# A nanobody against a Paracoccaceae antibiotic biosynthesis monooxygenase

The target was an antibiotic biosynthesis monooxygenase from Paracoccaceae, possibly a single domain of the full protein. The site was a largely nonpolar surface where helices meet strands and loops.

Target sequence: MSTQPATITAEGAGPVLEIVTFRLLDGTDEAAFLTAAAGTEALLRERGSLVRRALVRDADGLWTDVVEWTSIEAAMAAAEAVMSHPDFAPFGAMIDPGTVTMRHAPIRWRMD

Starting nanobody (VHH): EVQLVESGGGLVQAGGSLRLSCVASGITKLSPFMAWYRQPPGNERDWVATIPGSFTYYADSVKGRFTVSRDNAKNTLYLQMNSLEPEDTATYYCWDNFRNIWGQGTLVTVSS

Backbone model:
Amino acid sequence: MSTQPATITAEGAGPVLEIVTFRLLDGTDEAAFLTAAAGTEALLRERGSLVRRALVRDADGLWTDVVEWTSIEAAMAAAEAVMSHPDFAPFGAMIDPGTVTMRHAPIRWRMD
Amino acid sequence: EVQLVESGGGLVQAGGSLRLSCVASGITKLSPFMAWYRQPPGNERDWVATIPGSFTYYADSVKGRFTVSRDNAKNTLYLQMNSLEPEDTATYYCWDNFRNIWGQGTLVTVSS
């Protein structure tokens, strides 16, 4: 079993988890979507505030993009930078914008 | 303490125009991901328009007629609605995606 200690952070001052759920536009190829997602990595890491990311999909086709940022301010700054960037456009263009749900929550406890 | 307040709704004849405003208070700037939704009488809340950063996206039913915009100096999101149809009758809501907060809504009634 892992012996890594749990980390508790102060509310509003530390890392946040960004949780985005969505569906893809009809007829979107999953391999093409994953390629587009991979194309965003350098852009997301550029500001130095990305801690980790996982992009998952359930059997019903609901995708979840889970990103840990160093702070809510970092998450907002990253969003401002990426939403105008051409390397993000192929990824964003495959997502059905009417299905997007996004929330941010401070991490109160985690383990690795 | 962060609040979104919509205004500008009212009764308008088909073919007319209205401009909705959403003023944010309790913050120093709007989030980079703001949206408009609407809830027609007796129906579920539907997505209308999203303005991530400087880009705009619209539901097919409003594309070409509605324009979303923002004025960050005034912490205000706008929705310009032209060529209104009776089917546009709804309560319109402003949404801050990053903070996951909604305004109280403003009613738009389009008469034939």

Every structure and binding effect described here was computed, and none was measured. Numbering runs sequentially along each chain and follows no antibody scheme. Each step applied one or more swaps to the template, meaning the best design up to that point.

At the start, the binder's CDR1 lay against the target helix carrying M76, A79, E80 and M83, with binder K29 forming a salt bridge to E80. CDR2 met target M83 and S84, CDR3 reached across to the strand bearing target M102 and H104, and framework residue W47 rested on target P97 and G98.

## CDR1 and CDR3 at the helix and strand

Step 1 was P32M in CDR1, where the proline sat against target M76, A79 and E80. Relative to the template, the swap seemed to strongly disfavor the predicted complex, so it was dropped. The variant had no reliable binding pose. Proline is compact and restricts the backbone, and a long, flexible methionine may have spoiled both the loop shape and the close fit to the helix.

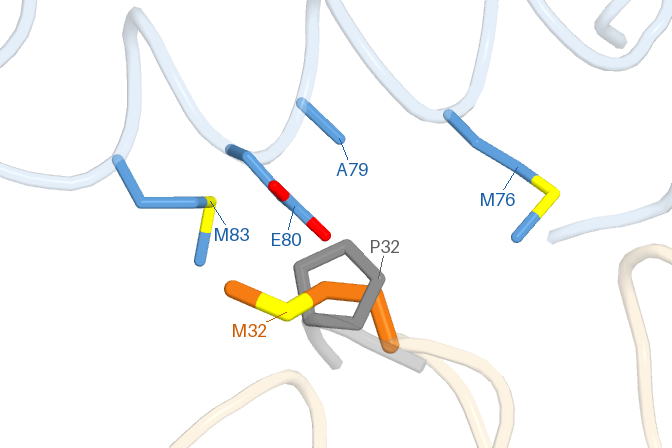
P32M beside target M76, A79, E80 and M83, with the old side chain in gray, the new one in orange and target residues in blue. Here and below, any dashes link polar atoms that lie close in one sampled model; the discussion ignores those that don't recur across predictions.

Step 2 combined P52I/F98W. In CDR2, P52 touched target M83, while F98 in CDR3 nestled among target A75, M76, A79, M102 and H104. The double variant was expected to bind far less avidly than the template and was set aside. It could not be placed on the target with confidence. Both swaps added bulk at existing contacts, but this step could not assign the loss to either one.

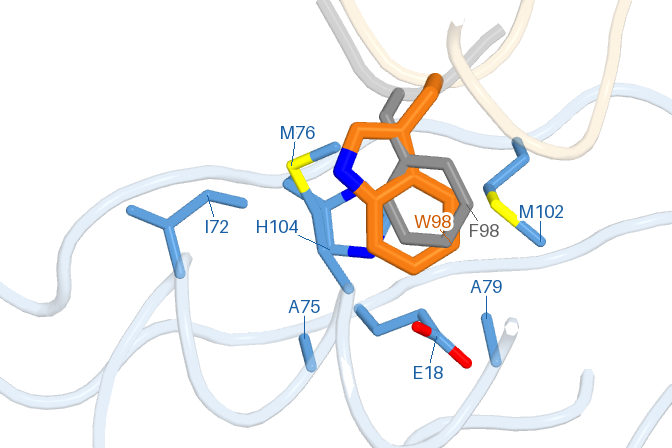
F98W with target E18, I72, A75, M76, A79, M102 and H104.

Step 3 was N97K in CDR3, where the asparagine leaned on target M102. The prediction made this a likely improvement, and it became the template. The lysine formed a hydrogen bond to the backbone of target V100. Its longer reach probably let it find a backbone carbonyl, a useful polar partner on a surface dominated by nonpolar side chains.

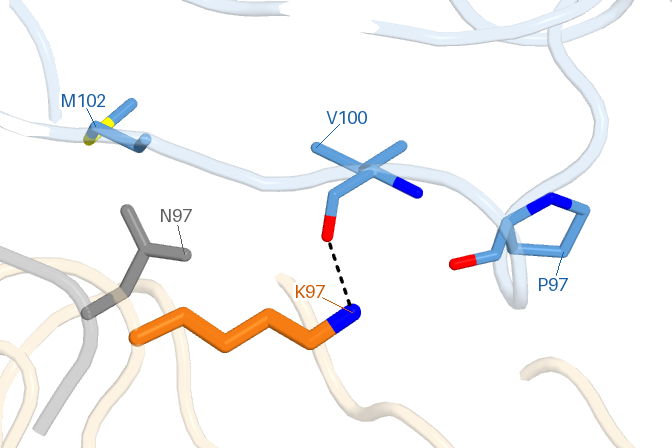
N97K with target P97, V100 and M102.

Step 4 tried F98W alone on the new template, in which the phenylalanine contacted target I72, A75, M76, A79, M102 and H104. With this swap, the complex was predicted to form much less readily, and F98 stayed. No dependable pose emerged. A plausible reading was that the larger indole could not settle between helix and strand with the rest of the binder as it then stood.

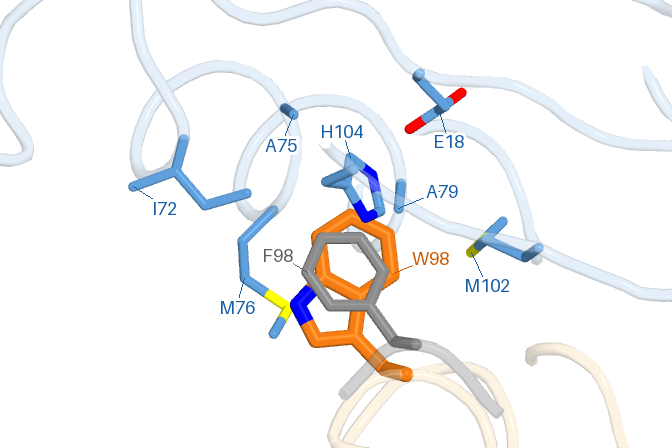
F98W amid target E18, I72, A75, M76, A79, M102 and H104.

## CDR2 and CDR1 around target M83

Step 5 was F55S in CDR2, where the ring only grazed target M83. Once serine was introduced, the design became a weaker binder in the prediction, and the swap was not kept. S55 made no lasting contact with the target. Even the light touch of the phenylalanine apparently had value, and serine was probably too short to replace it.

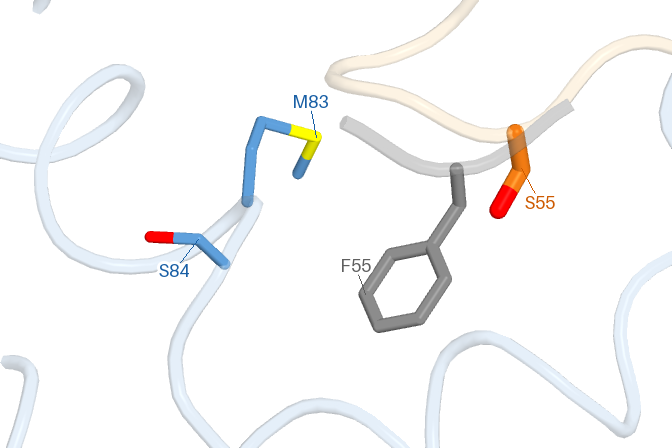
F55S with target M83 and S84.

Step 6 was S54G, at a neighboring CDR2 residue that had no consistent contact with the target. The variant lost a great deal of predicted affinity and was discarded. The glycine made no consistent contact either, so the contacts did not explain the drop. Extra backbone freedom in the CDR2 turn is one possible cause.

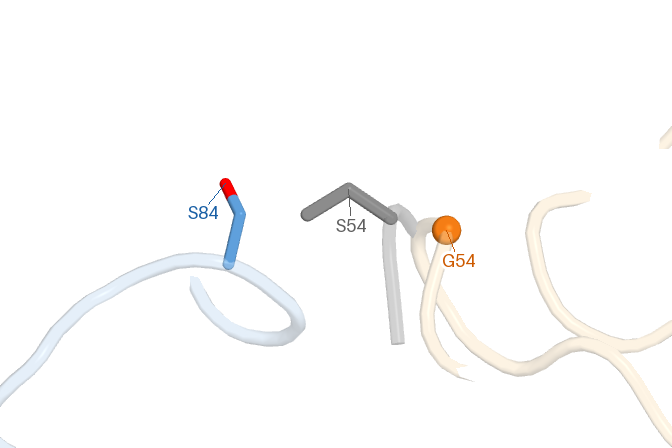
S54G near target S84.

Step 7 paired P32K/S54N. The binder's proline lay on target M76, A79 and E80, and its serine had no stable partner. Together the swaps seemed to weigh heavily against complex formation in the model, leaving the template unchanged. The pose was too uncertain to read contacts from. A lysine near target E80 might look attractive on charge alone, but it also removed the proline, and both positions had already been sensitive on their own. Either swap could have been responsible.

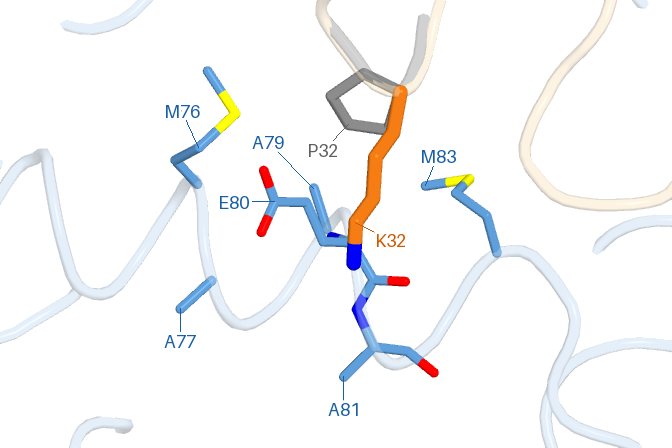
P32K laid onto the earlier design's pose, with target M76, A77, A79, E80, A81 and M83.

Step 8 was F33E/F55L. F33 in CDR1 lay against target M83 and M102, while F55 brushed M83. This binder was predicted to hold the target much less avidly than the template, so neither swap was carried forward. No credible pose was found. Placing a carboxylate between methionines would cost hydration with no charge partner in return, which made F33E a reasonable suspect, although it was not separated from F55L.

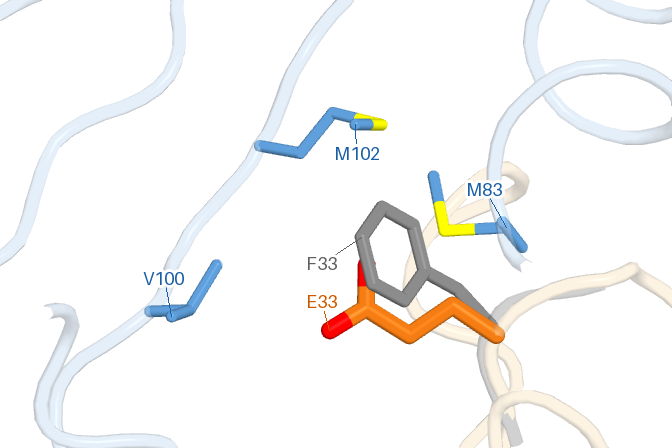
F33E laid onto the earlier design's pose, with target M83, V100 and M102.

Step 9 returned to P32M, now with K97 present and the proline still resting on target M76, A79 and E80. By the prediction it was likely a major setback, and P32 was retained. Again the binder found no well-defined placement. The change in CDR3 evidently had not eased the need for a small, rigid residue against this helix.

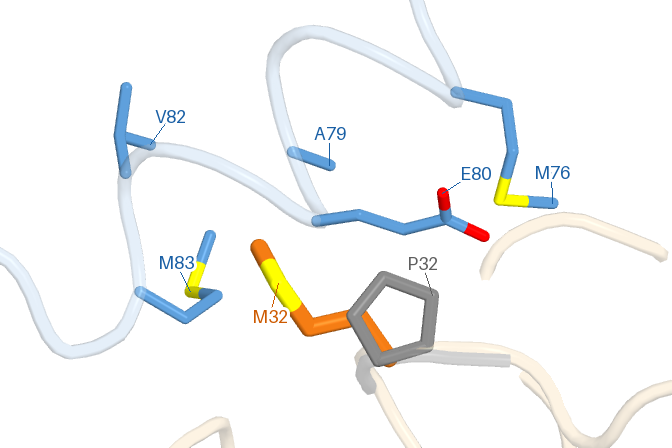
P32M laid onto the earlier design's pose, with target M76, A79, E80, V82 and M83.

## The loop edges beside target M76 and M83

Step 10 was R99G in CDR3, where the arginine made only glancing contact with target M76. The modelled complex formed far less readily, and the swap was rejected. The variant lacked a trustworthy pose. So faint a contact hardly accounts for that, but glycine may have loosened the loop that presented binder residues 97 and 98.

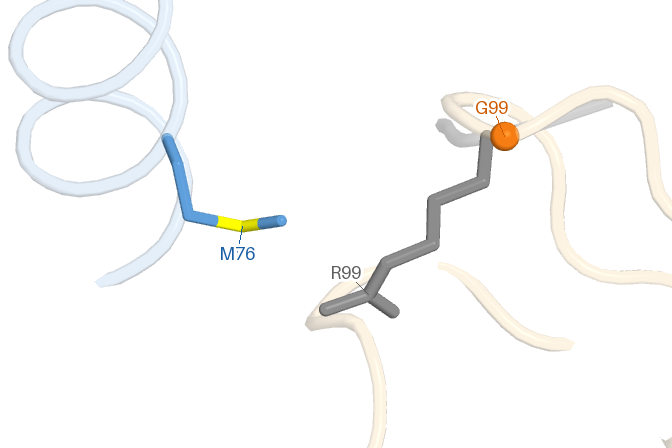
R99G beside target M76.

Step 11 was G53F in CDR2, where the glycine just reached target M83. With phenylalanine there, the nanobody became a much weaker predicted binder, and the template stood. Its position on the target could not be resolved. Although an aromatic ring often suits methionine, there may have been no room for one, or the turn may have needed backbone angles that glycine adopts most easily.

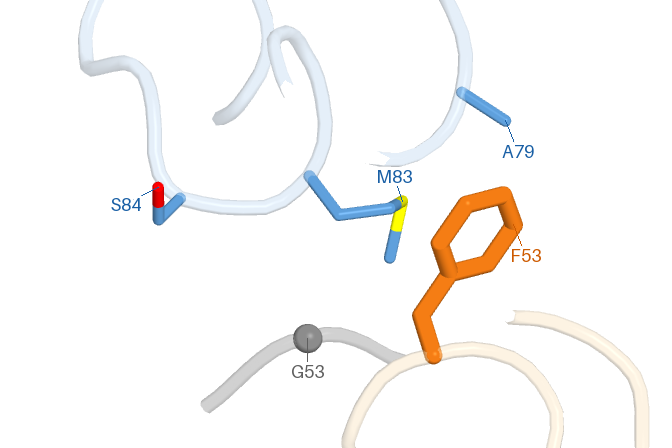
G53F with target A79, M83 and S84.

Step 12 tried G53Y at the same glycine, still in marginal contact with target M83. This variant lost much of its computed affinity and was also left behind. It gave no convincing pose. The added hydroxyl offered no rescue, consistent with a problem of size or backbone geometry common to both rings.

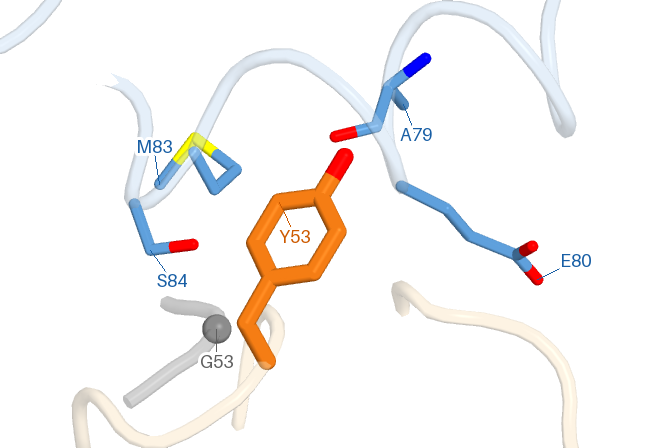
G53Y with target A79, E80, M83 and S84.

## The helix–strand groove and the CDR2 surface

Step 13 combined W95N/F98W. W95, at the base of CDR3, had no steady contact with the target, while F98 sat among target I72, A75, M76, A79, M102 and H104. Relative to the template, the pair seemed to favor the predicted complex, and both swaps were carried forward. W98 kept those neighbors and added a hydrogen bond from its backbone to target H104, while N95 stayed clear of the target.

The comparison with step 4 is instructive, because F98W alone had fared very badly on this same template. W95N therefore changed how the tryptophan was tolerated, perhaps by freeing space within the binder so that CDR3 could adjust. W95N was never tested alone, so its independent value remained unknown.

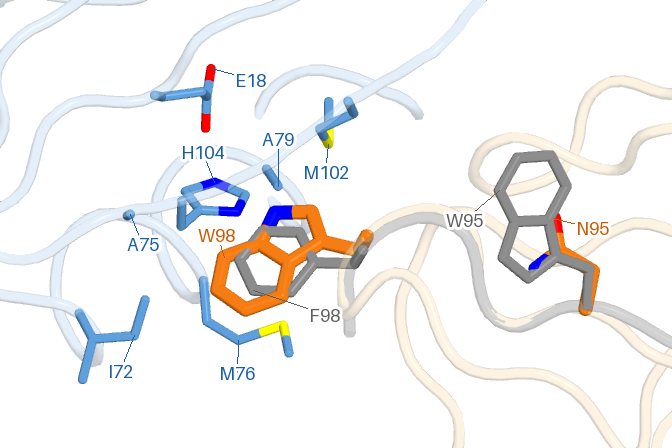
F98W and W95N, with target E18, I72, A75, M76, A79, M102 and H104.

Step 14 was P52V in CDR2, where the proline now touched target M83 only lightly. The variant was expected to bind about as avidly as the template, which kept its proline. Valine made a fuller contact with M83, with no predicted benefit. Being similar in size and nonpolar, it probably did much the same job.

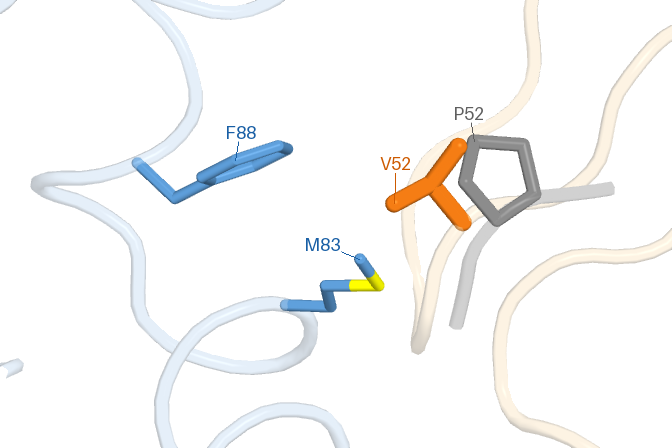
P52V with target M83 and F88.

Step 15 was T50V in CDR2, where the threonine skimmed target P97. The calculation marked it as a likely improvement, and it joined the template. V50 sat firmly against P97. Valine has nearly the shape of threonine, with a methyl in place of the hydroxyl, which should suit a nonpolar proline ring.

The rest of CDR2 shifted too. Binder P52 settled onto target M83, binder S54 formed a backbone-to-backbone hydrogen bond with M83, and binder F55 gave up target S84 while gaining F88. Part of the benefit may thus have come from reseating the whole loop.

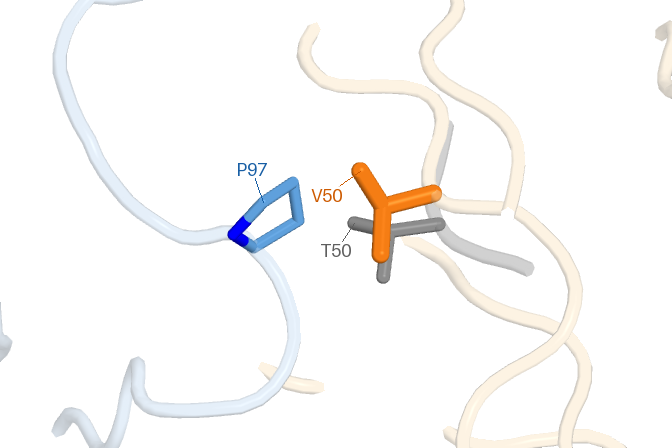
T50V against target P97.

Step 16 paired G53T/W98N. The glycine was at the fringe of target M83, and the tryptophan lay against target A75, M76, A79, M102 and H104. After these swaps, the complex was predicted to form much less readily, and both were dropped. No pose could be assigned with confidence. Asparagine would leave much of a nonpolar groove unfilled, and threonine replaced a glycine that had already resisted substitution, so either or both could have done the damage.

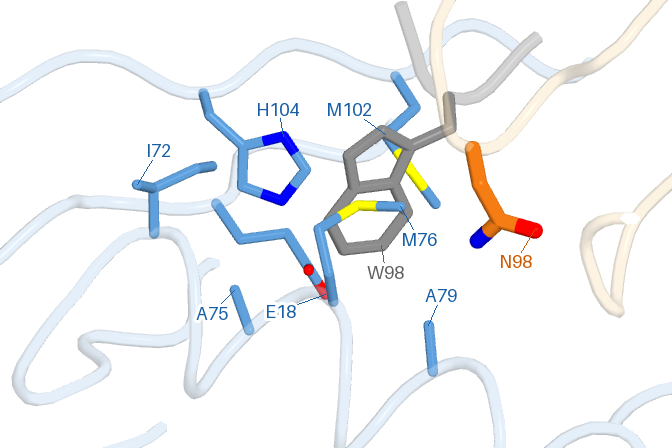
W98N with target E18, I72, A75, M76, A79, M102 and H104.

## CDR2 at the target's 83–89 segment

Step 17 was F55R. By now the binder's phenylalanine contacted target M83, H85, F88 and A89. With arginine, the design became neither a tighter nor a weaker binder in the prediction, so F55 remained. R55 hydrogen-bonded to the backbone of target M83 and lay against S84.

Elsewhere, binder S54 traded its backbone bond with target M83 for hydrogen bonds to S84, binder P52 lost its contact with M83, and the backbone of binder W98 regained a bond to target H104. The polar gains apparently balanced the lost packing. Alongside F55S, this suggested that reach mattered at position 55 and that an aromatic ring was not the only way to provide it.

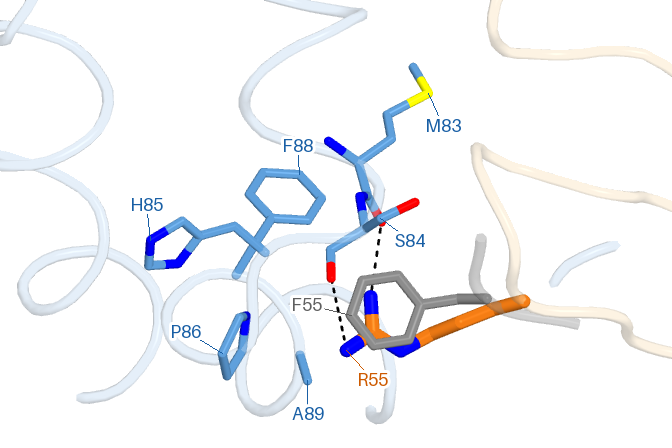
F55R with target M83, S84, H85, P86, F88 and A89.

Step 18 was P52I on its own, at a proline now seated against target M83 and F88. The variant lost predicted affinity and was not adopted. I52 touched M83 but no longer F88. Binder S54 lost its backbone bond to M83, and binder F55 came away from both M83 and F88, although binder P32 picked up a contact with M83. Valine had been tolerated on an earlier template, so the larger isoleucine may have pushed CDR2 out of its close fit.

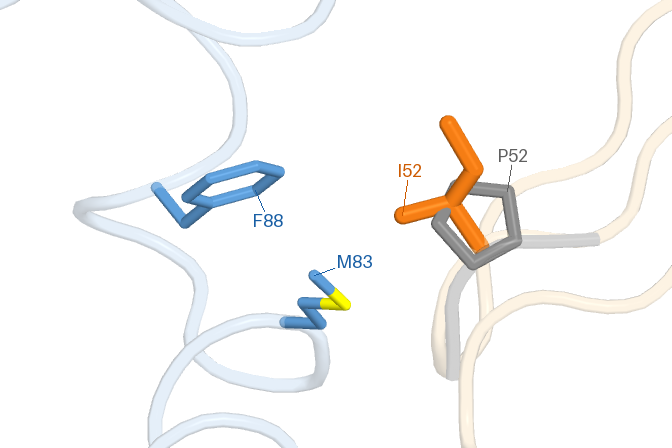
P52I with target M83 and F88.

## The assembled interface

The best design overall came from step 15 and carried T50V/W95N/N97K/F98W. It was predicted to bind far better than the starting nanobody, with a confidently modelled interface.

Final sequence: EVQLVESGGGLVQAGGSLRLSCVASGITKLSPFMAWYRQPPGNERDWVAVIPGSFTYYADSVKGRFTVSRDNAKNTLYLQMNSLEPEDTATYYCNDKWRNIWGQGTLVTVSS

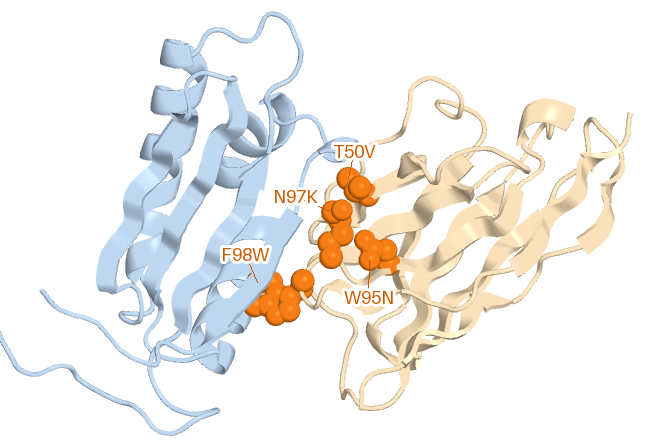
The whole final complex, with the target in pale blue, the binder in pale orange and the side chains that differ from the start as orange spheres.

## What this target wants from a binder

The predictions favored a large aromatic at binder position 98, in the groove formed by target A75, M76, A79, M102 and H104. Tryptophan was favored only in company with N95. Nearby, they favored a long hydrogen-bond donor, K97, reaching the backbone of target V100, while binder N100 bonded to the backbone of M102.

Along the helix, the favored design kept compact P32 against target M76, A79 and E80, aromatic F33 against M83, V100 and M102, and the salt bridge from binder K29 to E80. Target P97 was best served by nonpolar neighbors, V50 and W47, and binder Y57 covered target A93. Around target M83 and F88, the predictions favored a small nonpolar residue at 52, the backbone bond from S54, and a long side chain at 55, either phenylalanine or arginine.

They disfavored long side chains at 32, aromatic rings at 53, isoleucine at 52, serine at 55, and glycine at 54 or 99. Glutamate at 33 and asparagine at 98 also looked risky, though each was seen only alongside another swap. Several sensitive positions had little or no contact with the target, so the predictions appeared to reward loop shape as much as direct contact.